Design review of a minibinder against a DUF1738 domain-containing protein

A phenylalanine on a strand of the target meets a cluster of aliphatic side chains from the binder's second helix. It belongs to a broad site that also takes in helices rich in arginine and lysine. The target is a DUF1738 domain-containing protein from Eubacteriales, and the binder is a helical minibinder of 72 residues.

Target sequence: MNQVSSNDTFDREFYKTQKREGKDRIFEMLSEETQKLLDPEKLKTYADVQARFLRSSVSNALLIGRQRPEATWIRSFDDWKQDNIFVNKGEKAILMLKPVTYEKPDGSQGFASDVSKNFDVTQTTAMGKTISRKEYHEMSEMPSPEELLGAVRQRAMTTFVRDEAFRGRAVNMADLSVYLMAKHYRLDPPDVDFERIARFFEGRKEKDVRRELTAVKTTADEVNREMLARARDGRENER

Starting binder sequence: MLLELIENYPSLSDEEILAVIAEIRKEYPDNKEEYKNEEMNFLEYFLGDEFFTDDDAIGEESFAEWKRQYYR

Predicted starting complex, target first:
Amino acid sequence: MNQVSSNDTFDREFYKTQKREGKDRIFEMLSEETQKLLDPEKLKTYADVQARFLRSSVSNALLIGRQRPEATWIRSFDDWKQDNIFVNKGEKAILMLKPVTYEKPDGSQGFASDVSKNFDVTQTTAMGKTISRKEYHEMSEMPSPEELLGAVRQRAMTTFVRDEAFRGRAVNMADLSVYLMAKHYRLDPPDVDFERIARFFEGRKEKDVRRELTAVKTTADEVNREMLARARDGRENER
Amino acid sequence: MLLELIENYPSLSDEEILAVIAEIRKEYPDNKEEYKNEEMNFLEYFLGDEFFTDDDAIGEESFAEWKRQYYR
Repeated sequence: MNQVSSNDTFDREFYKTQKREGKDRIFEMLSEETQKLLDPEKLKTYADVQARFLRSSVSNALLIGRQRPEATWIRSFDDWKQDNIFVNKGEKAILMLKPVTYEKPDGSQGFASDVSKNFDVTQTTAMGKTISRKEYHEMSEMPSPEELLGAVRQRAMTTFVRDEAFRGRAVNMADLSVYLMAKHYRLDPPDVDFERIARFFEGRKEKDVRRELTAVKTTADEVNREMLARARDGRENER
Repeated sequence: MLLELIENYPSLSDEEILAVIAEIRKEYPDNKEEYKNEEMNFLEYFLGDEFFTDDDAIGEESFAEWKRQYYR
């Protein structure tokens, strides 16, 4: 039987074991944070984190909120280093999930998750005060707050009324999508009945809770990206 | 793209998942971070716990990075 060297085979099996143990620990953390969403105050805390990280998955927003709820700009060690920004000595990483691809035994591609280690800007030599993300400048390109929040609400109502999973709660979930957009831009958010939303999650599988929240956050995220793209096109046409 | 998929598909087969990943990568060719976020959101919605519990995967890049750190 042709074999990879025994040393390489050992390294791969040891890596698999360490990876499995790391994912088990993250899965336990994620389960705990998902269960906390039954508490309306903790649901609101999650929503505030998700709004700051609108592009991030629900799972990663929950993991950020557990580990560093004040975080505002999170990147890997290597991504910081590429910009000549260095993680301070002794800083504890924020554990998150990233997608990976792998080759199955039959040669086809598979998809899985892996642990990524990341750091907030305040854990780096940037000190969090002197370097702004480019995305924070895009606010000047947006239409009025009323137009922005109205667009999110209209899209959310269209989407959630059609979806059987949101039947009977579409208005509350649309309110949450609008809330995320408003908080993302530090606008005055609508009143959201977090207690009622939390009750919608009672008895649900954890993956179904995160699946529903993914639809909610994706509505805000996609409308945001669409509105930003329109604003840029309008400015280019004026030139 | 993801919102349209959510609206129209309660589930996807493995073949459909591969096709969507290929489309995501085509749409975001120059932005690795955007790429990863879009993939994570898609996979979380359509695979959920199955995505997180696939323990047989080895990413060659991740393994190489781990090996460098382990044997430093």

All structures here are modelled, and each mutation's effect is inferred from the predicted interface rather than measured. Mutations are always in the binder, and each variant is compared with its parent, the best design so far.

The first variant changes glutamate 39 to aspartate and tyrosine 45 to aspartate, both in helix 3, and ranks far worse. In the parent, Glu39 rests on target Pro99, and Tyr45 lies against target Arg211 and Thr214. The variant has no reliable placement, but aspartate is plausibly too short and polar to cover either surface.

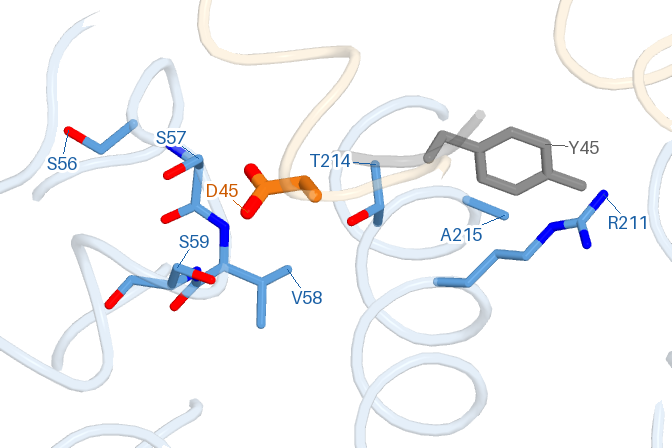
Tyrosine 45 to aspartate, overlaid on the parent's pose, with the old side chain gray, the new one orange and target residues, including Arg211 and Thr214, blue. The close-ups each come from a single predicted structure, whose polar contacts are dashed; the text counts only contacts that most of the models share.

Changing tyrosine 45 to glutamine and serine 62 to asparagine is predicted to weaken binding. Gln45 still reaches target Thr214 but loses Arg211, while position 62, in helix 5, trades a hydrogen bond to target Asp114 for one to Lys98. An aromatic ring may suit the arginine's long side chain better, though either mutation could be responsible.

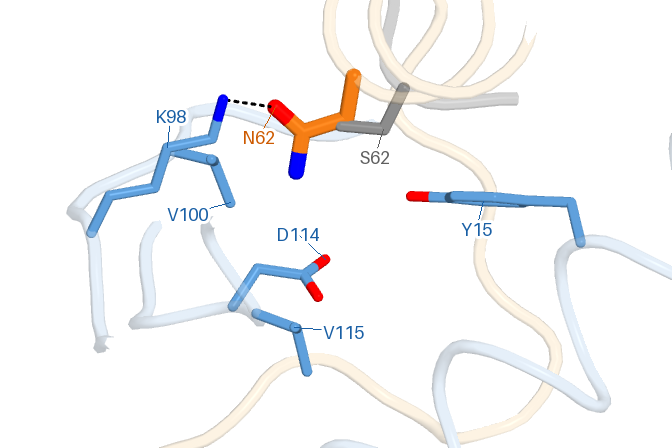
Serine 62 to asparagine, with target Tyr15, Lys98 and Asp114.

Leucine 47 to glycine in helix 3, with aspartate 54 to asparagine in a loop, is predicted to strengthen binding. Leu47 has no consistent target contact, and Gly47 only grazes target Phe111. Asn54 keeps the hydrogen bond to target Tyr102 and the packing against Ala112. Elsewhere, binder Asp14 gains contact with target Phe111, and binder Glu44 bonds to target Ser57. Removing the leucine may let the helices settle differently, but neither mutation is tested alone. Both are carried forward.

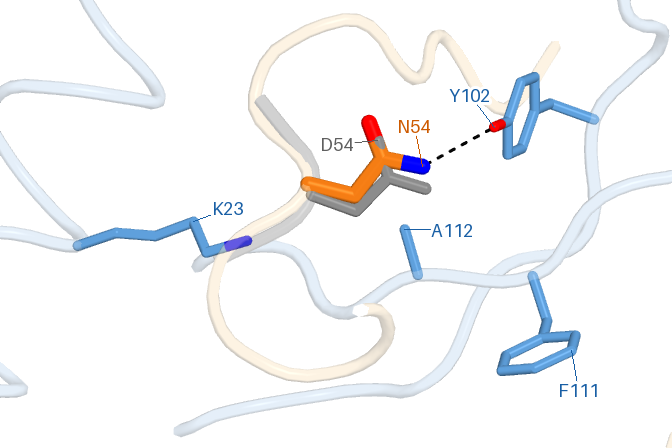
Aspartate 54 to asparagine, with target Lys23, Tyr102 and Ala112.

On this new parent, leucine 2 to asparagine with aspartate 49 to serine ranks far worse. Leu2, in helix 1, covers target Thr218, and Asp49, in helix 4, forms a salt bridge with target Lys207. No dependable pose emerges, perhaps because a hydrophobic contact and a charge pair are removed together.

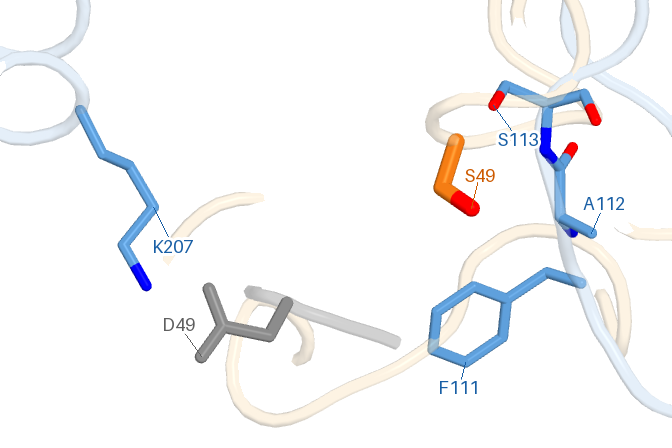
Aspartate 49 to serine, overlaid on the parent's pose, with target Phe111 and Lys207.

In helix 2, isoleucine 17 to tryptophan with leucine 18 to isoleucine is predicted to diminish binding. Both original side chains sit against target Phe111, and Leu18 also reaches target Gln109. Trp17 finds no lasting partner and Ile18 merely brushes the ring, suggesting that this patch needs a particular shape as well as hydrophobicity.

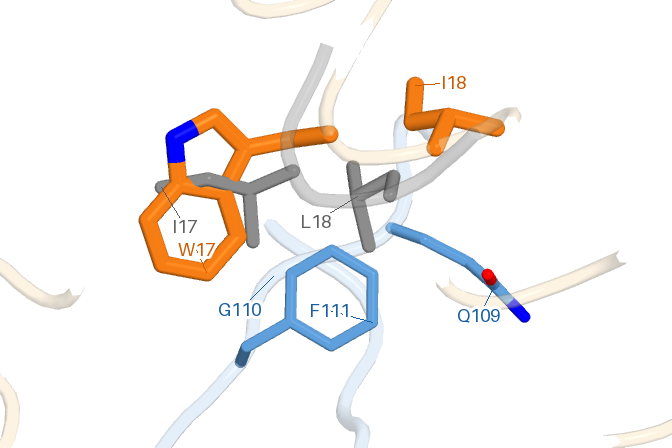
Isoleucine 17 to tryptophan and leucine 18 to isoleucine, with target Gln109, Gly110 and Phe111.

The variant carrying isoleucine 6 to tyrosine and tyrosine 70 to methionine ranks worse. In helix 1, Tyr6 extends the contact with target Ala215 to Thr214 and Thr218. In helix 5, Met70 scarcely reaches target Phe14, where the tyrosine sits snugly. Losing that aromatic pairing may outweigh the added surface.

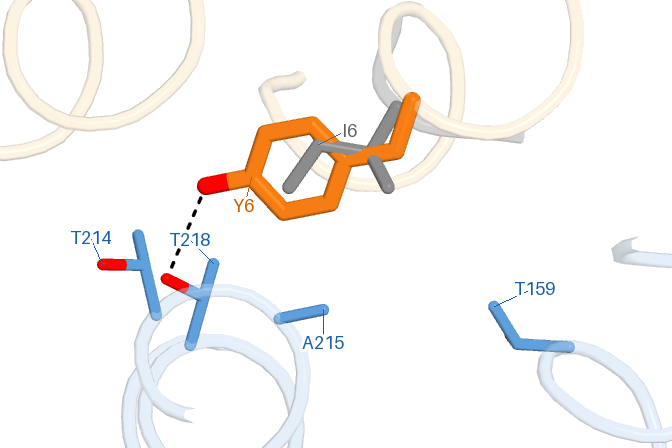
Isoleucine 6 to tyrosine, with target Thr214, Ala215 and Thr218.

Glutamate 7 to glutamine, paired with glutamate 39 to valine, is predicted to weaken binding sharply. The parent's Glu7 forms a salt bridge with target Arg155 and a hydrogen bond with Thr159, and a neutral amide cannot keep the charge pair. Valine, a poor helix former, may also fit badly beside target Pro99. With no credible pose, both explanations remain tentative.

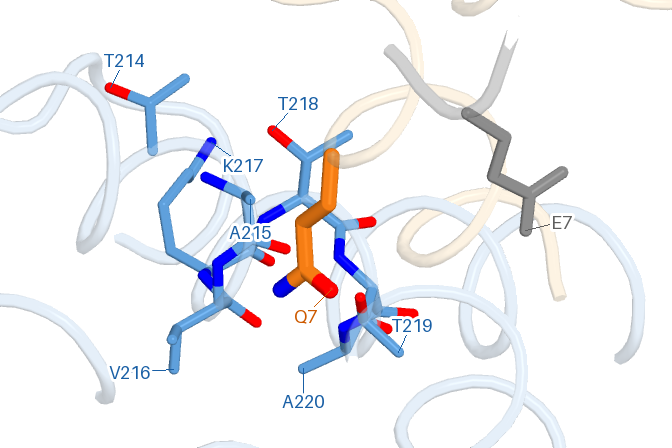
Glutamate 7 to glutamine, overlaid on the parent's pose, with target Ala215, Thr218 and Thr219.

With aspartate 56 to phenylalanine and serine 62 to valine, the design ranks far worse. In the parent, loop residue Asp56 only skims target Lys16, while Ser62 hydrogen-bonds to target Lys98. The variant cannot be placed reliably, and hydrophobic groups are probably poor company for these lysines.

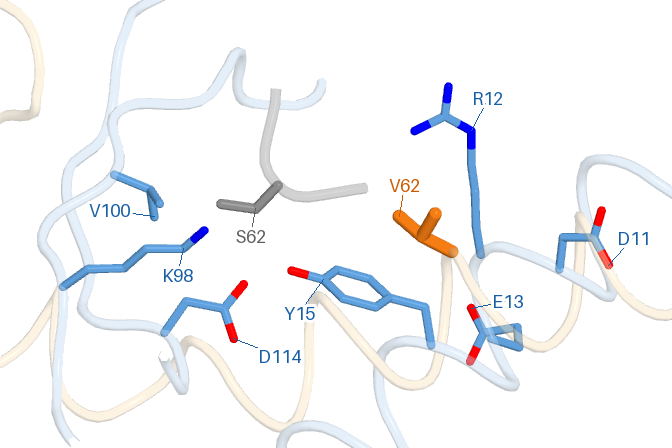
Serine 62 to valine, overlaid on the parent's pose, with target Tyr15, Lys98 and Asp114.

Mutating glutamate 38 to lysine and tyrosine 70 to histidine is predicted to diminish binding greatly. Glu38, in helix 3, forms salt bridges with target Arg55 and Arg225, whereas Lys38 holds no stable contact and is likely repelled by them. His70 also loses target Phe14, so the charge reversal may be only part of the cost.

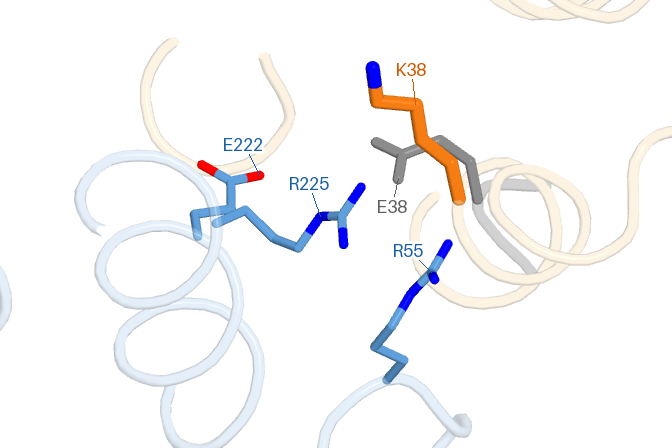
Glutamate 38 to lysine, with target Arg55, Glu222 and Arg225.

Glutamate 4 to tyrosine and glutamine 69 to methionine together rank far worse. The parent's Glu4, in helix 1, lies at the fringe of target Arg155, and its Gln69, in helix 5, at the fringe of target Asp78. Such faint contacts do not explain why the variant lacks a convincing pose.

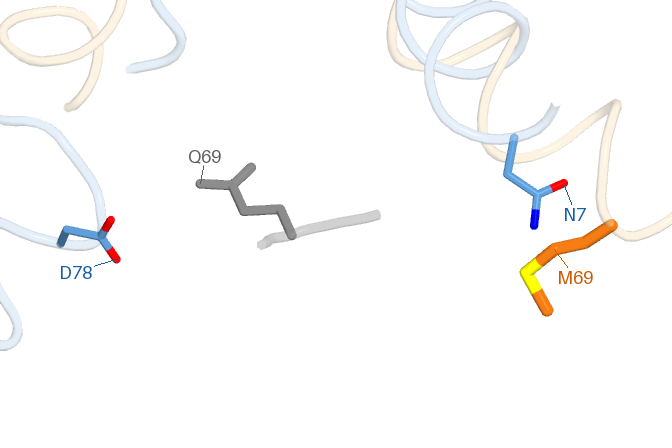
Glutamine 69 to methionine, overlaid on the parent's pose, with target Asn7 and Asp78.

Combining aspartate 14 to glutamate with glutamine 69 to glycine is predicted to weaken binding severely, and leaves the placement uncertain. Asp14, in helix 2, lies against target Phe111, where a longer side chain might not fit. Glycine removes little contact with target Asp78, but could loosen helix 5.

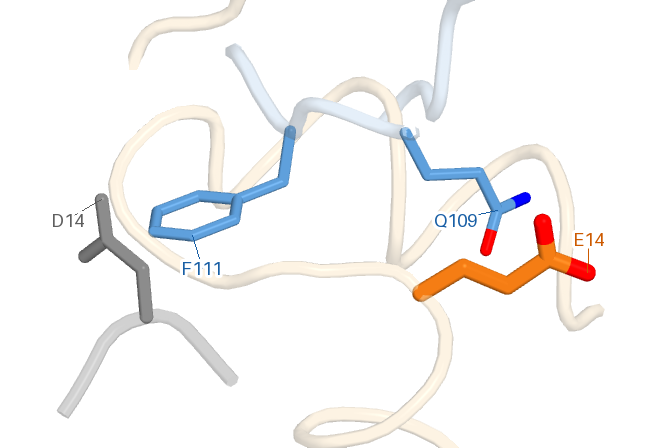
Aspartate 14 to glutamate, overlaid on the parent's pose, with target Gln109 and Phe111.

Lysine 36 to tyrosine and glutamate 39 to alanine, both in helix 3, are predicted to boost binding. Where Lys36 hardly reaches target Pro99, Tyr36 lies against both that proline and Lys98. Ala39 keeps the proline contact with a small, helix-friendly side chain. Farther away, binder Ser62 gains hydrogen bonds to target Tyr15 and Asp114. Aromatic rings often pack well on proline, and removing a positive charge near the target's lysine may help, but the credit belongs to the pair. This variant becomes the parent.

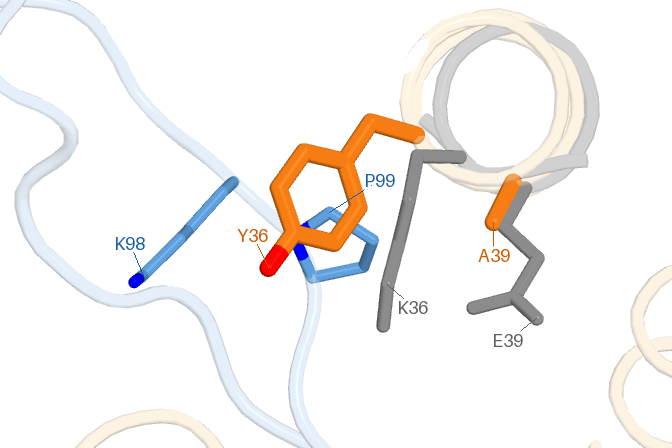
Lysine 36 to tyrosine and glutamate 39 to alanine, with target Lys98 and Pro99.

Next, isoleucine 17 to glutamate with phenylalanine 63 to methionine ranks far worse. In the parent, Ile17 touches target Phe111, and Phe63, in helix 5, nestles among target Asp11, Arg12 and Tyr15. Neither replacement keeps a steady contact and the binder shifts position, which suggests that one or both original residues anchor it.

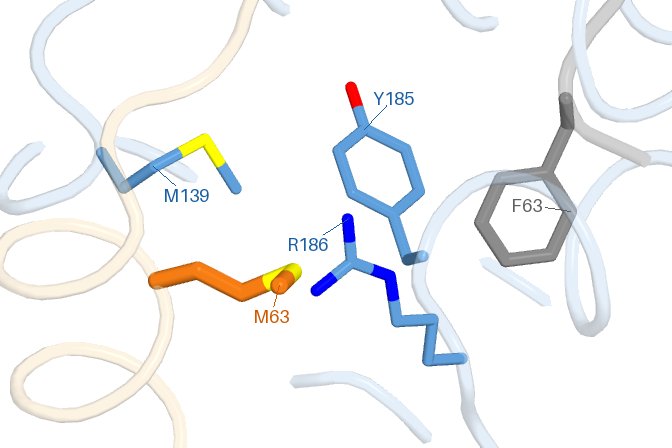
Phenylalanine 63 to methionine, with the parent overlaid on the variant's pose and target Met139, Tyr185 and Arg186 drawn.

Changing leucine 3 to asparagine and alanine 57 to valine is predicted to diminish binding steeply. Leu3 fills a patch formed by target Arg155, Thr159, Thr218 and Thr219. Loop residue Ala57 sits against target Tyr102, with its backbone bonded to target Lys19. No trustworthy pose results: asparagine may be too polar for the first site, or valine too bulky for the second.

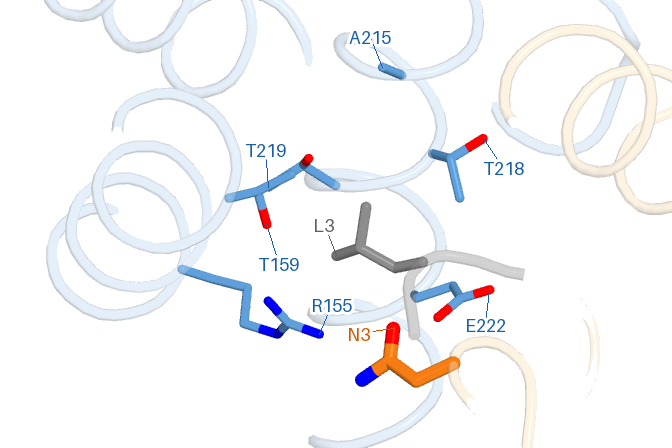
Leucine 3 to asparagine, overlaid on the parent's pose, with target Arg155, Thr159, Thr218 and Thr219.

The variant with isoleucine 21 to methionine and leucine 43 to aspartate ranks far worse. Met21 keeps target Phe111 but gives up Thr101, and Asp43 retains only a trace of the leucine's packing on that phenylalanine. Binder Asp14 and Ile17 lose the ring too, so the new charge or altered shape may disturb the whole cluster.

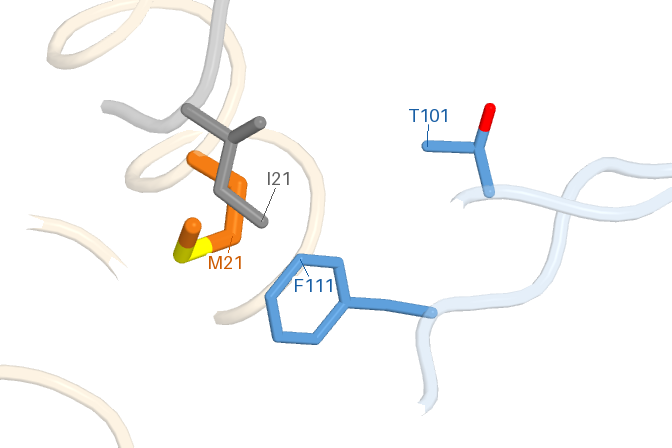
Isoleucine 21 to methionine, with target Thr101 and Phe111.

Asparagine 41 to glutamine with glycine 47 to isoleucine, both in helix 3, is predicted to weaken binding greatly. Gln41 keeps the hydrogen bonds to target Lys217 and the Arg55 backbone and adds one to Thr218, while Ile47, like glycine, only grazes target Phe111. These contacts do not explain the drop. However, binder Asp14 and Ile21 lose the packing that appeared alongside Gly47, hinting that bulk at position 47 displaces helix 2.

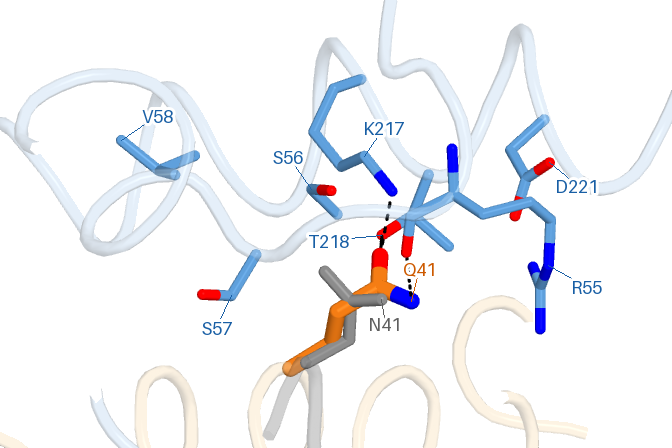
Asparagine 41 to glutamine, with target Arg55, Ser57, Lys217 and Thr218.

With tyrosine 36 to glutamine and glycine 59 to threonine, the design ranks far worse and has no well-defined pose. Glutamine removes the ring that covers target Lys98 and Pro99. Gly59 passes lightly over target Val100 to Tyr102, and its loop may need glycine's small size or flexibility.

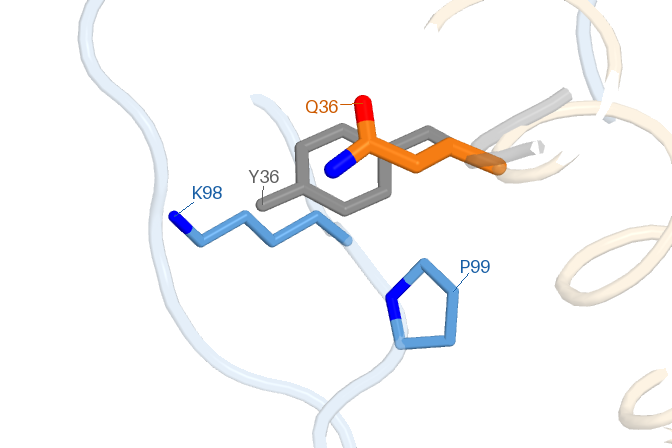
Tyrosine 36 to glutamine, with target Lys98 and Pro99.

Glutamate 7 to aspartate plus leucine 18 to lysine is predicted to diminish binding heavily. The placement is too uncertain to read, but aspartate may fall short of target Arg155 and Thr159. Lysine also puts a charge where Leu18 covers target Gln109, Gly110 and Phe111.

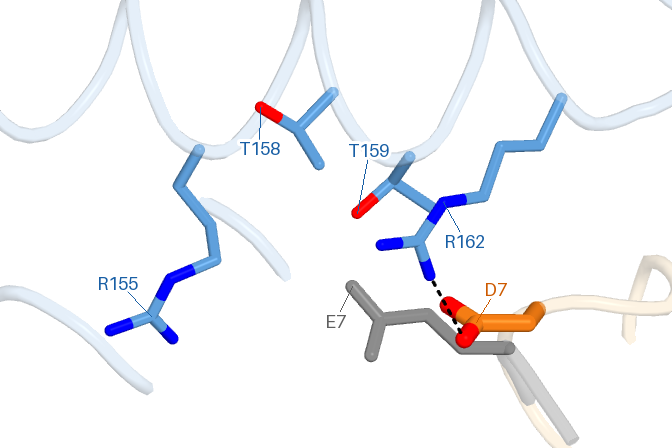
Glutamate 7 to aspartate, with target Arg155, Thr159 and Arg162.

The best design overall ranks far better than the start and has a confidently predicted interface. It carries lysine 36 to tyrosine, glutamate 39 to alanine, leucine 47 to glycine and aspartate 54 to asparagine.

Final binder sequence: MLLELIENYPSLSDEEILAVIAEIRKEYPDNKEEYYNEAMNFLEYFGGDEFFTNDDAIGEESFAEWKRQYYR

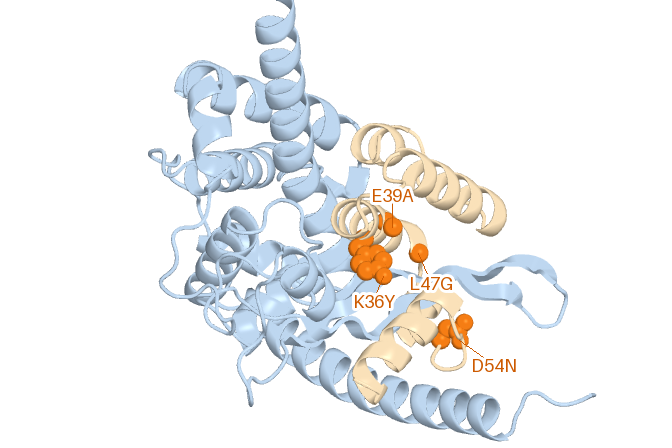
The final complex, with the target pale blue, the binder pale orange and side chains that differ from the start as orange spheres.

The predictions favor a binder that covers the target's strands with closely fitted, mostly nonpolar side chains. That means aliphatic residues at binder positions 17, 18, 21 and 43 around target Phe111, and an aromatic at 36 with a small residue at 39 beside target Pro99. Glycine at 47 is favored together with asparagine at 54. Against the target's helices, the preferred design keeps leucine at 2 and 3 and aromatic rings at 45, 63 and 70.

The predictions also favor acidic partners for the target's basic residues: binder Glu7 for target Arg155, Glu38 for Arg55 and Arg225, and Asp49 for Lys207. A small hydrogen-bonding side chain appears to suit position 62. They argue against charges around target Phe111, a positive residue at binder position 38, polar replacements for the packing residues, and added bulk at 47 or in the loop from 56 to 59. Because every variant carries paired mutations, each preference at a single position remains an inference.